Student: The target is a transthyretin-like family protein from Rhabditomorpha: MKTVCLLLGCVLVGVNAKMQNITVKGTTICNKKRLGGVTVELWEKDTLDPNDLLASVSTSSEGEFLVKGGQNEFGSIEPFIRVIHTCNVKKSKCKRVSEYEIPKSKINGVYNMTFVTLDIHSAVDSEKC

The starting design is a 74-residue minibinder: SEEKLERLRELEAKYEEMVRGYYKRMAELAEEIAAAKGVDGEKYAELLAMREADQVHFAQQVMSYYRRVREILQ

Computed backbone of the complex, before any changes:
Amino acid sequence: MKTVCLLLGCVLVGVNAKMQNITVKGTTICNKKRLGGVTVELWEKDTLDPNDLLASVSTSSEGEFLVKGGQNEFGSIEPFIRVIHTCNVKKSKCKRVSEYEIPKSKINGVYNMTFVTLDIHSAVDSEKC
Amino acid sequence: SEEKLERLRELEAKYEEMVRGYYKRMAELAEEIAAAKGVDGEKYAELLAMREADQVHFAQQVMSYYRRVREILQ
Repeated sequence: MKTVCLLLGCVLVGVNAKMQNITVKGTTICNKKRLGGVTVELWEKDTLDPNDLLASVSTSSEGEFLVKGGQNEFGSIEPFIRVIHTCNVKKSKCKRVSEYEIPKSKINGVYNMTFVTLDIHSAVDSEKC
Repeated sequence: SEEKLERLRELEAKYEEMVRGYYKRMAELAEEIAAAKGVDGEKYAELLAMREADQVHFAQQVMSYYRRVREILQ
């Protein structure tokens, strides 16, 4: 880790922009069935900047996804996924947007969500037309 | 302010919907798990994995809700 200041009594360990990667995987489920073609976006929330889209994938025909992205940032990134899908939409032309935060302990590692049950509304769930 | 109150009302409404959905799903899973136990081992294991995933995600969303409330009140 690069030390910015070497004066006596000045130790700034970790004060550098660093590449922070996150890999998120799982299987999207709607009403007990695997749901393919679901858009899974990996985002980063920063206190200084607007949210950044790091990566976007679609789930396979069997509902599986693996999305990976990273960003150089001075502080810890605040990652989340945004899932855009049609599970239990009220109007057929609309989509639900469900967001799930990623634990910071999973930064520079793999967050295996196992199953993501879309018929349960997340706390940041909305239907957009 | 009135803007903050409206943001809090909207957030609370979404949180309540999430909690209702979670408990409804937990009740359904409990029935399906009981029905699969000793009958279909592969389905039983999959249902247990779904329940565990739902529990973990619910806990994270509860924490997110309280953090968002604090952010709005600042």

How does it sit?

Tutor: Structures and binding changes alike are predictions here, not measurements. The binder's first helix lies against target K32 and the loop from I120 to A123. Its second covers target F115 and makes polar contacts with target R34, T117, Y111 and E101.

Student: In helix 2, A49 rests on target F115, while D54 hydrogen-bonds to target T117 and touches I120. How would A to V at position 49 with D to N at position 54 alter engagement?

Tutor: Predicted engagement weakens. No reliable binding arrangement emerges, and the two changes' effects cannot be separated.

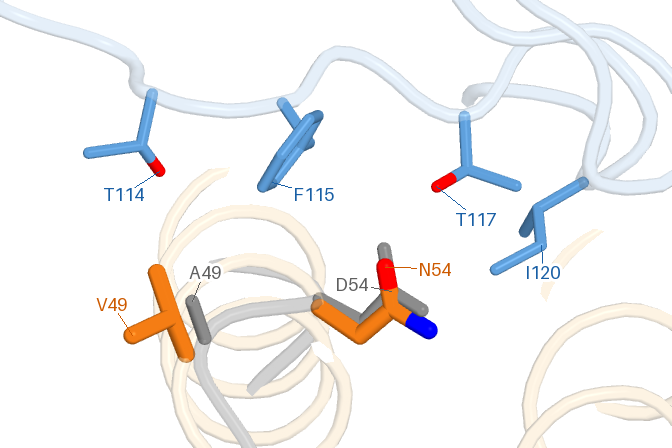
A to V at 49 and D to N at 54, overlaid on the earlier pose near T114, F115, T117 and I120, with old side chains gray, new ones orange and target residues blue. Dashes in these pictures mark polar contacts in a single prediction; only those that persist from model to model count as bonds in the text.

Student: S64, in helix 2, hydrogen-bonds to target E101. Is S to V at position 64 likely to reinforce the interaction?

Tutor: No, it is predicted to undermine it badly, leaving no dependable pose. Valine lacks the hydroxyl that probably suits this carboxylate.

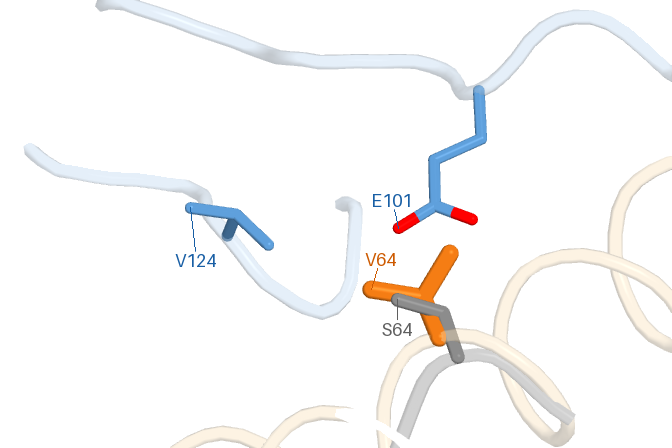
S to V at 64, overlaid on the earlier pose near target E101 and V124.

Student: Q61, in helix 2, touches target S122 and hydrogen-bonds to the A123 backbone. Does Q to V at position 61 bring stronger binding?

Tutor: Yes, computed binding is stronger, making this mutant the current lead. Valine only grazes target A123, but binder M50 gains target I29, and binder H57 moves from target M113 to Y100 and S122. That repacking may explain the gain.

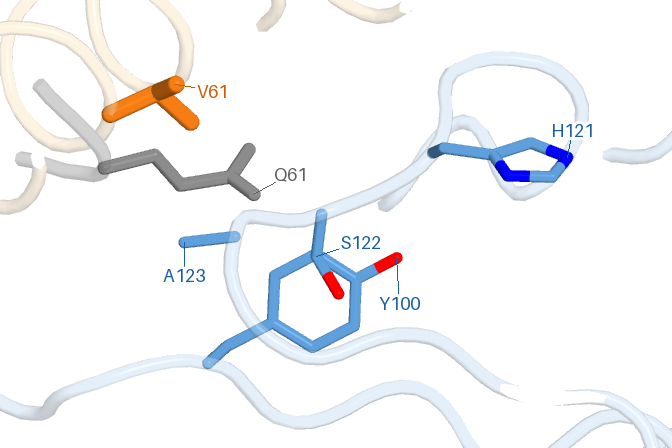
Q to V at 61, near target Y100, S122 and A123.

Student: With H57 now against target Y100 and S122, is H to K at position 57 a gain or a loss?

Tutor: A large predicted loss, with no credible placement. A flexible, charged lysine may substitute poorly for the compact ring.

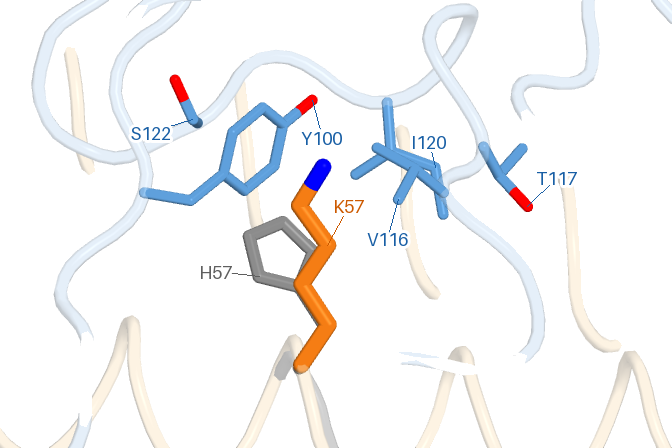
H to K at 57, overlaid on the earlier pose near target Y100 and S122.

Student: In helix 1, E17 grazes target H121, and E32 forms a salt bridge with target K32. How does E to K at position 17 with E to P at position 32 fare?

Tutor: Far worse than the current lead in the prediction, with no trustworthy pose. Proline probably disrupts the helix besides removing the charge, though neither change is isolated.

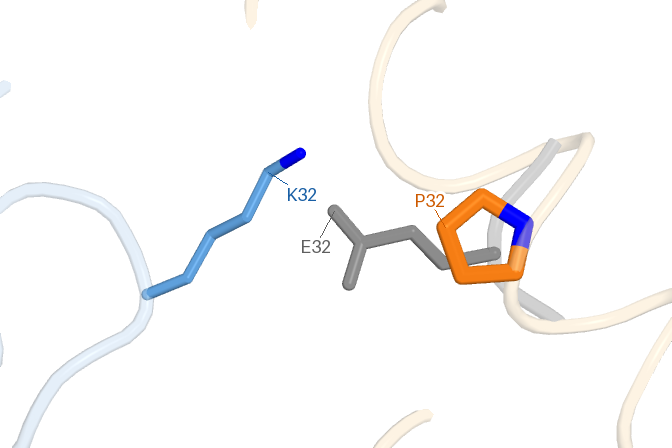
E to P at 32, overlaid on the earlier pose near target K32.

Student: Also in helix 1, G21 brushes target I120, and R25 lies against target T117 and I120. How would G to S at position 21 with R to V at position 25 affect engagement?

Tutor: Modelled engagement strengthens greatly, and both changes join the current lead. S21 touches target I120 and hydrogen-bonds to the H121 backbone, while V25 meets target D119 and I120. Binder Y22 also reaches that isoleucine, and binder E28 pairs with target K32. The helix seems to fit the loop more snugly, though neither change alone can take credit.

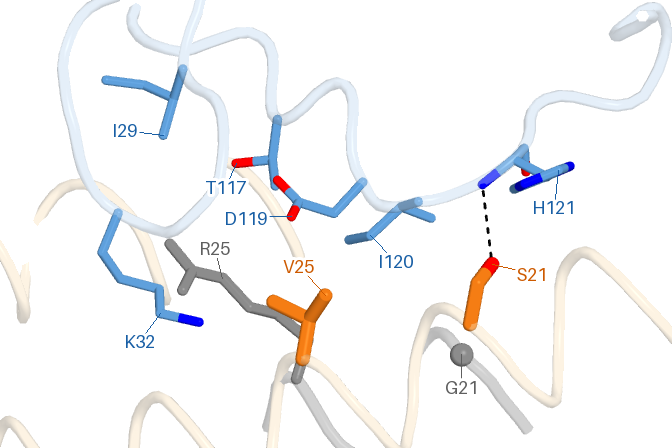
G to S at 21 and R to V at 25, near target D119, I120 and H121.

Student: M50, in helix 2, nestles among target I29, K32 and F115. Is M to E at position 50 likely to reinforce the interaction?

Tutor: No, it is expected to undermine it severely. The binder sits differently, with glutamate just skimming target N16. A charge probably suits the original, largely hydrophobic patch poorly.

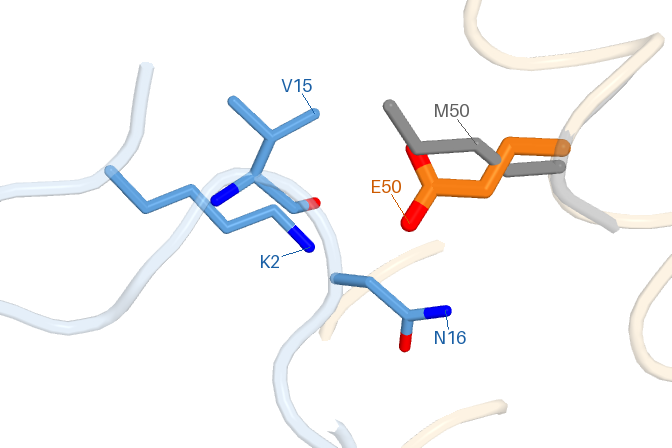
M to E at 50, with the old binder overlaid on the new pose near target V15 and N16.

Student: A53 touches target F115, while H57 now touches target M113 and hydrogen-bonds to the M113 and F115 backbone. Does A to E at position 53 with H to I at position 57 strengthen binding?

Tutor: No, predicted binding weakens sharply, without a reliable pose. Isoleucine cannot make those hydrogen bonds, and glutamate puts charge beside an aromatic ring; either could matter.

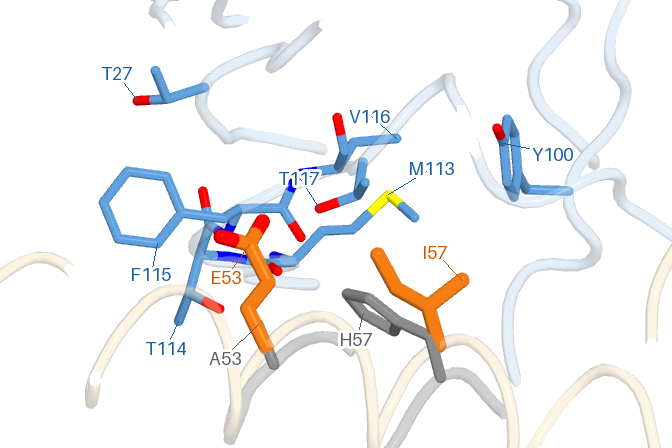
A to E at 53 and H to I at 57, overlaid on the earlier pose near target M113 and F115.

Student: Back at M50, against target I29, K32 and F115, is M to Q at position 50 a gain or a loss?

Tutor: A large computed loss. The pose changes, and glutamine finds no lasting partner. Since it is neutral and similar in size, methionine's hydrophobicity seems to be what counts.

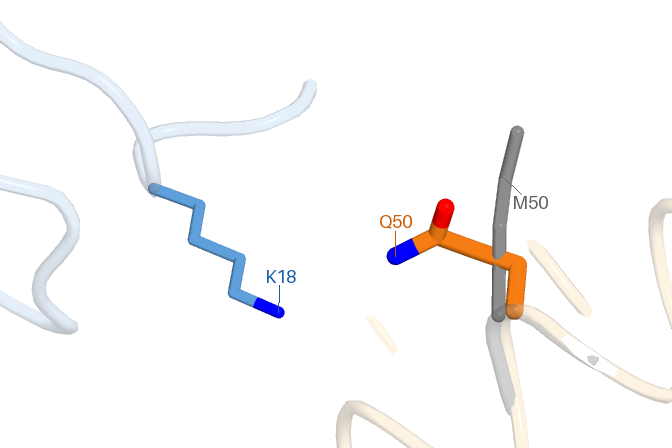
M to Q at 50, with the old binder overlaid on the new pose near target K18.

Student: D54 hydrogen-bonds to target T117 and touches both it and I120. How does D to R at position 54 fare?

Tutor: Far worse, as modelled. Arginine still touches both, forms a salt bridge with target D119 and hydrogen-bonds to the N31 backbone. However, the binder shifts and its S21 loses hold of the loop. Accommodating the long side chain apparently costs more than the new contacts repay.

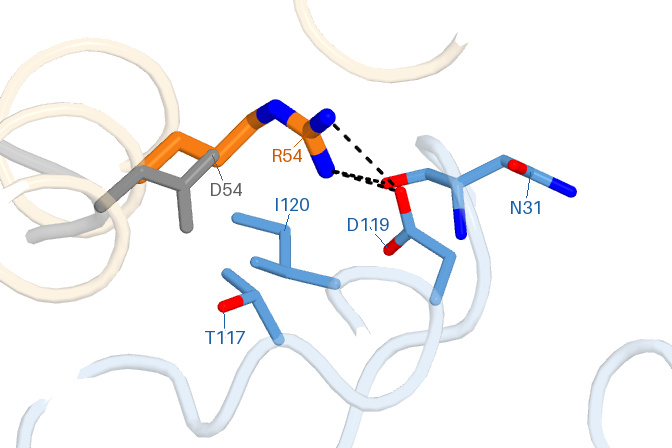
D to R at 54, near target N31, T117, D119 and I120.

Student: E12, in helix 1, has no stable target contact, and D54 sits on target T117 and I120. How would E to R at position 12 with D to N at position 54 alter engagement?

Tutor: Predicted engagement is about unchanged, so neither is kept. R12 also lacks a partner, and N54 retains the hydrogen bond to target T117, suggesting that this bond needs no charge.

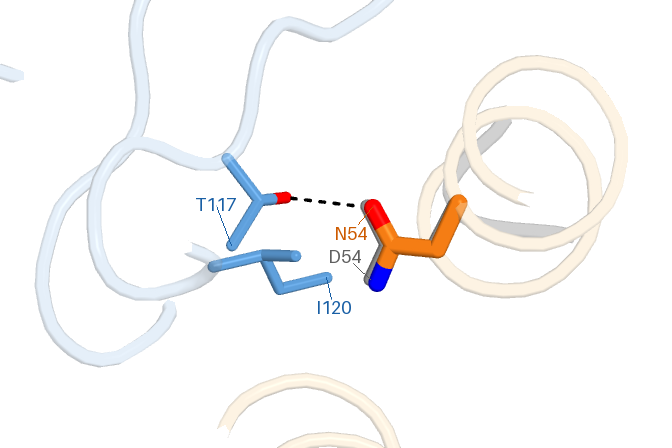
D to N at 54, near target T117 and I120.

Student: V61 only grazes target A123. Is reverting V to Q at position 61 likely to reinforce the interaction?

Tutor: Yes, reinforcement is predicted, and this becomes the current lead. Glutamine hydrogen-bonds to the target backbone at E99 and A123 and touches S122, while binder K14 and R68 gain target V124. Valine was favored earlier, so the changes in helix 1 may have altered what fits here.

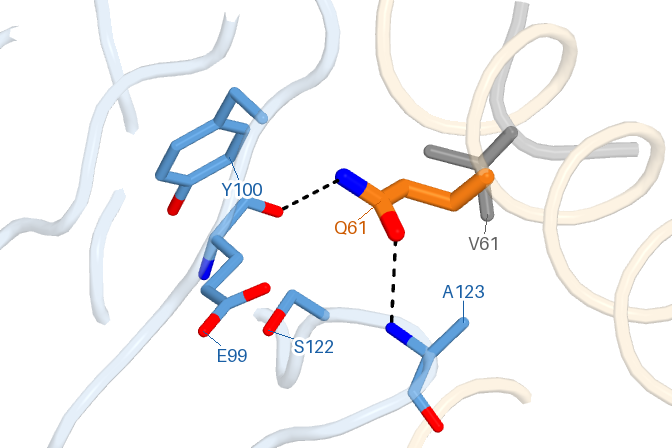
V to Q at 61, near target E99, S122 and A123.

Student: A53 rests on target F115. Does A to L at position 53 bring stronger binding?

Tutor: No, computed binding roughly matches the current lead, which stays. Leucine touches target T114 instead, perhaps an even trade.

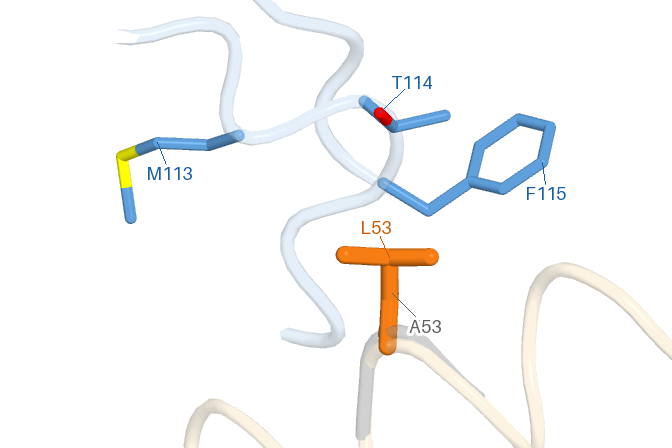
A to L at 53, near target T114 and F115.

Student: D54 holds target T117 and I120, and R67, late in helix 2, forms a salt bridge with target E101. Is D to N at position 54 with R to K at position 67 a gain or a loss?

Tutor: A large predicted loss, with no convincing pose. Both changes are conservative, and asparagine was tolerated alongside R12, so the contacts do not explain it.

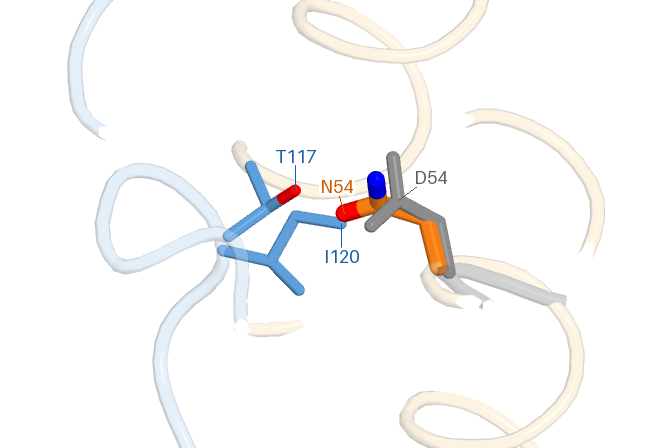
D to N at 54, overlaid on the earlier pose near target T117 and I120.

Student: E28, in helix 1, forms a salt bridge with target K32. How does E to M at position 28 fare?

Tutor: About equally in the prediction, and it is not kept. Methionine lies against target K32 while binder E32 takes over the bridge, which may compensate.

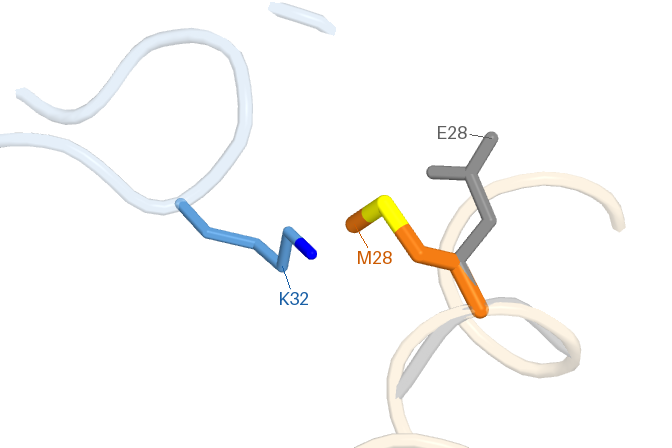
E to M at 28, near target K32.

Student: R67 pairs with target E101. How would R to H at position 67 affect engagement?

Tutor: Modelled engagement is much the same, and arginine stays. Histidine makes no lasting contact, so this bridge seems dispensable, perhaps because binder S64 and R68 also engage that glutamate.

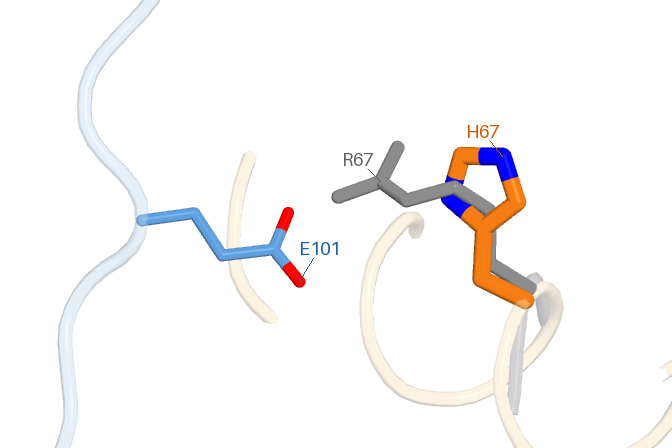
R to H at 67, near target E101.

Student: E17 leans on target H121. Is E to N at position 17 likely to reinforce the interaction?

Tutor: No, it is expected to leave it about as is, and glutamate stays. Asparagine touches the same histidine, suggesting that the negative charge is unnecessary.

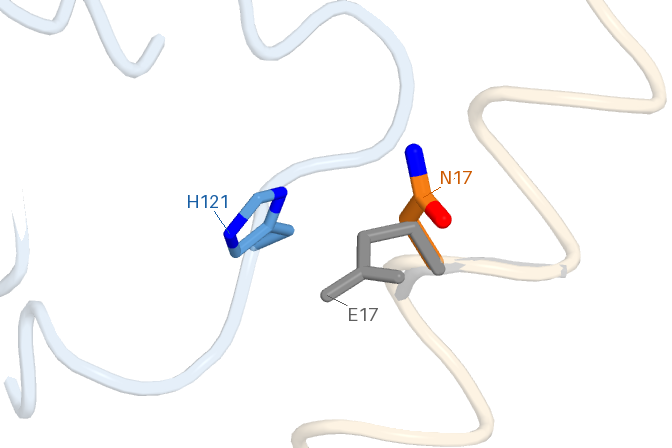
E to N at 17, near target H121.

Student: Which design comes out best overall?

Tutor: The mutant with G to S at position 21 and R to V at position 25, with its original Q61 restored. It has a confidently modelled interface and is predicted to bind far better than the start: SEEKLERLRELEAKYEEMVRSYYKVMAELAEEIAAAKGVDGEKYAELLAMREADQVHFAQQVMSYYRRVREILQ

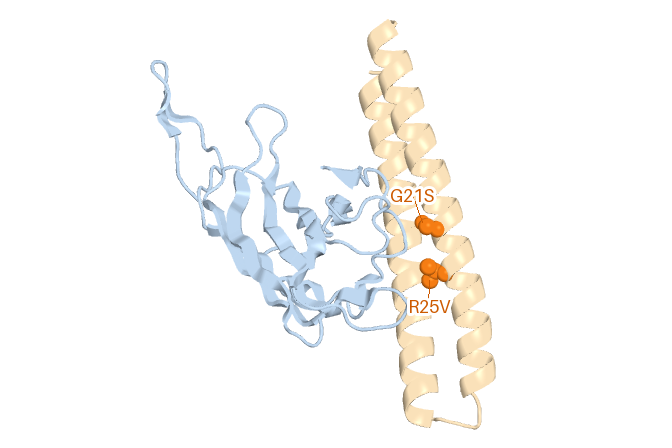
The final complex, with the target pale blue, the binder pale orange and side chains differing from the start as orange spheres.

Student: What does this target want from a binder?

Tutor: In helix 1, the predictions favor the compact pair S21 and V25 against the target loop around I120. In helix 2, they favor hydrophobic M50 against target I29 and F115, followed by hydrogen-bonding side chains: a short D54 for target T117, H57 for the target backbone at M113 and F115, and S64 for target E101. With that helix 1 pair present, they also prefer Q61, reaching the target backbone at E99 and A123.

Binder positions 17, 28, 53 and 67 each tolerate a substitution without predicted gain, while asparagine at 54 is unreliable in combinations. The predictions argue against polar residues at 50, arginine at 54, lysine at 57, valine at 64 and, less certainly, proline within helix 1.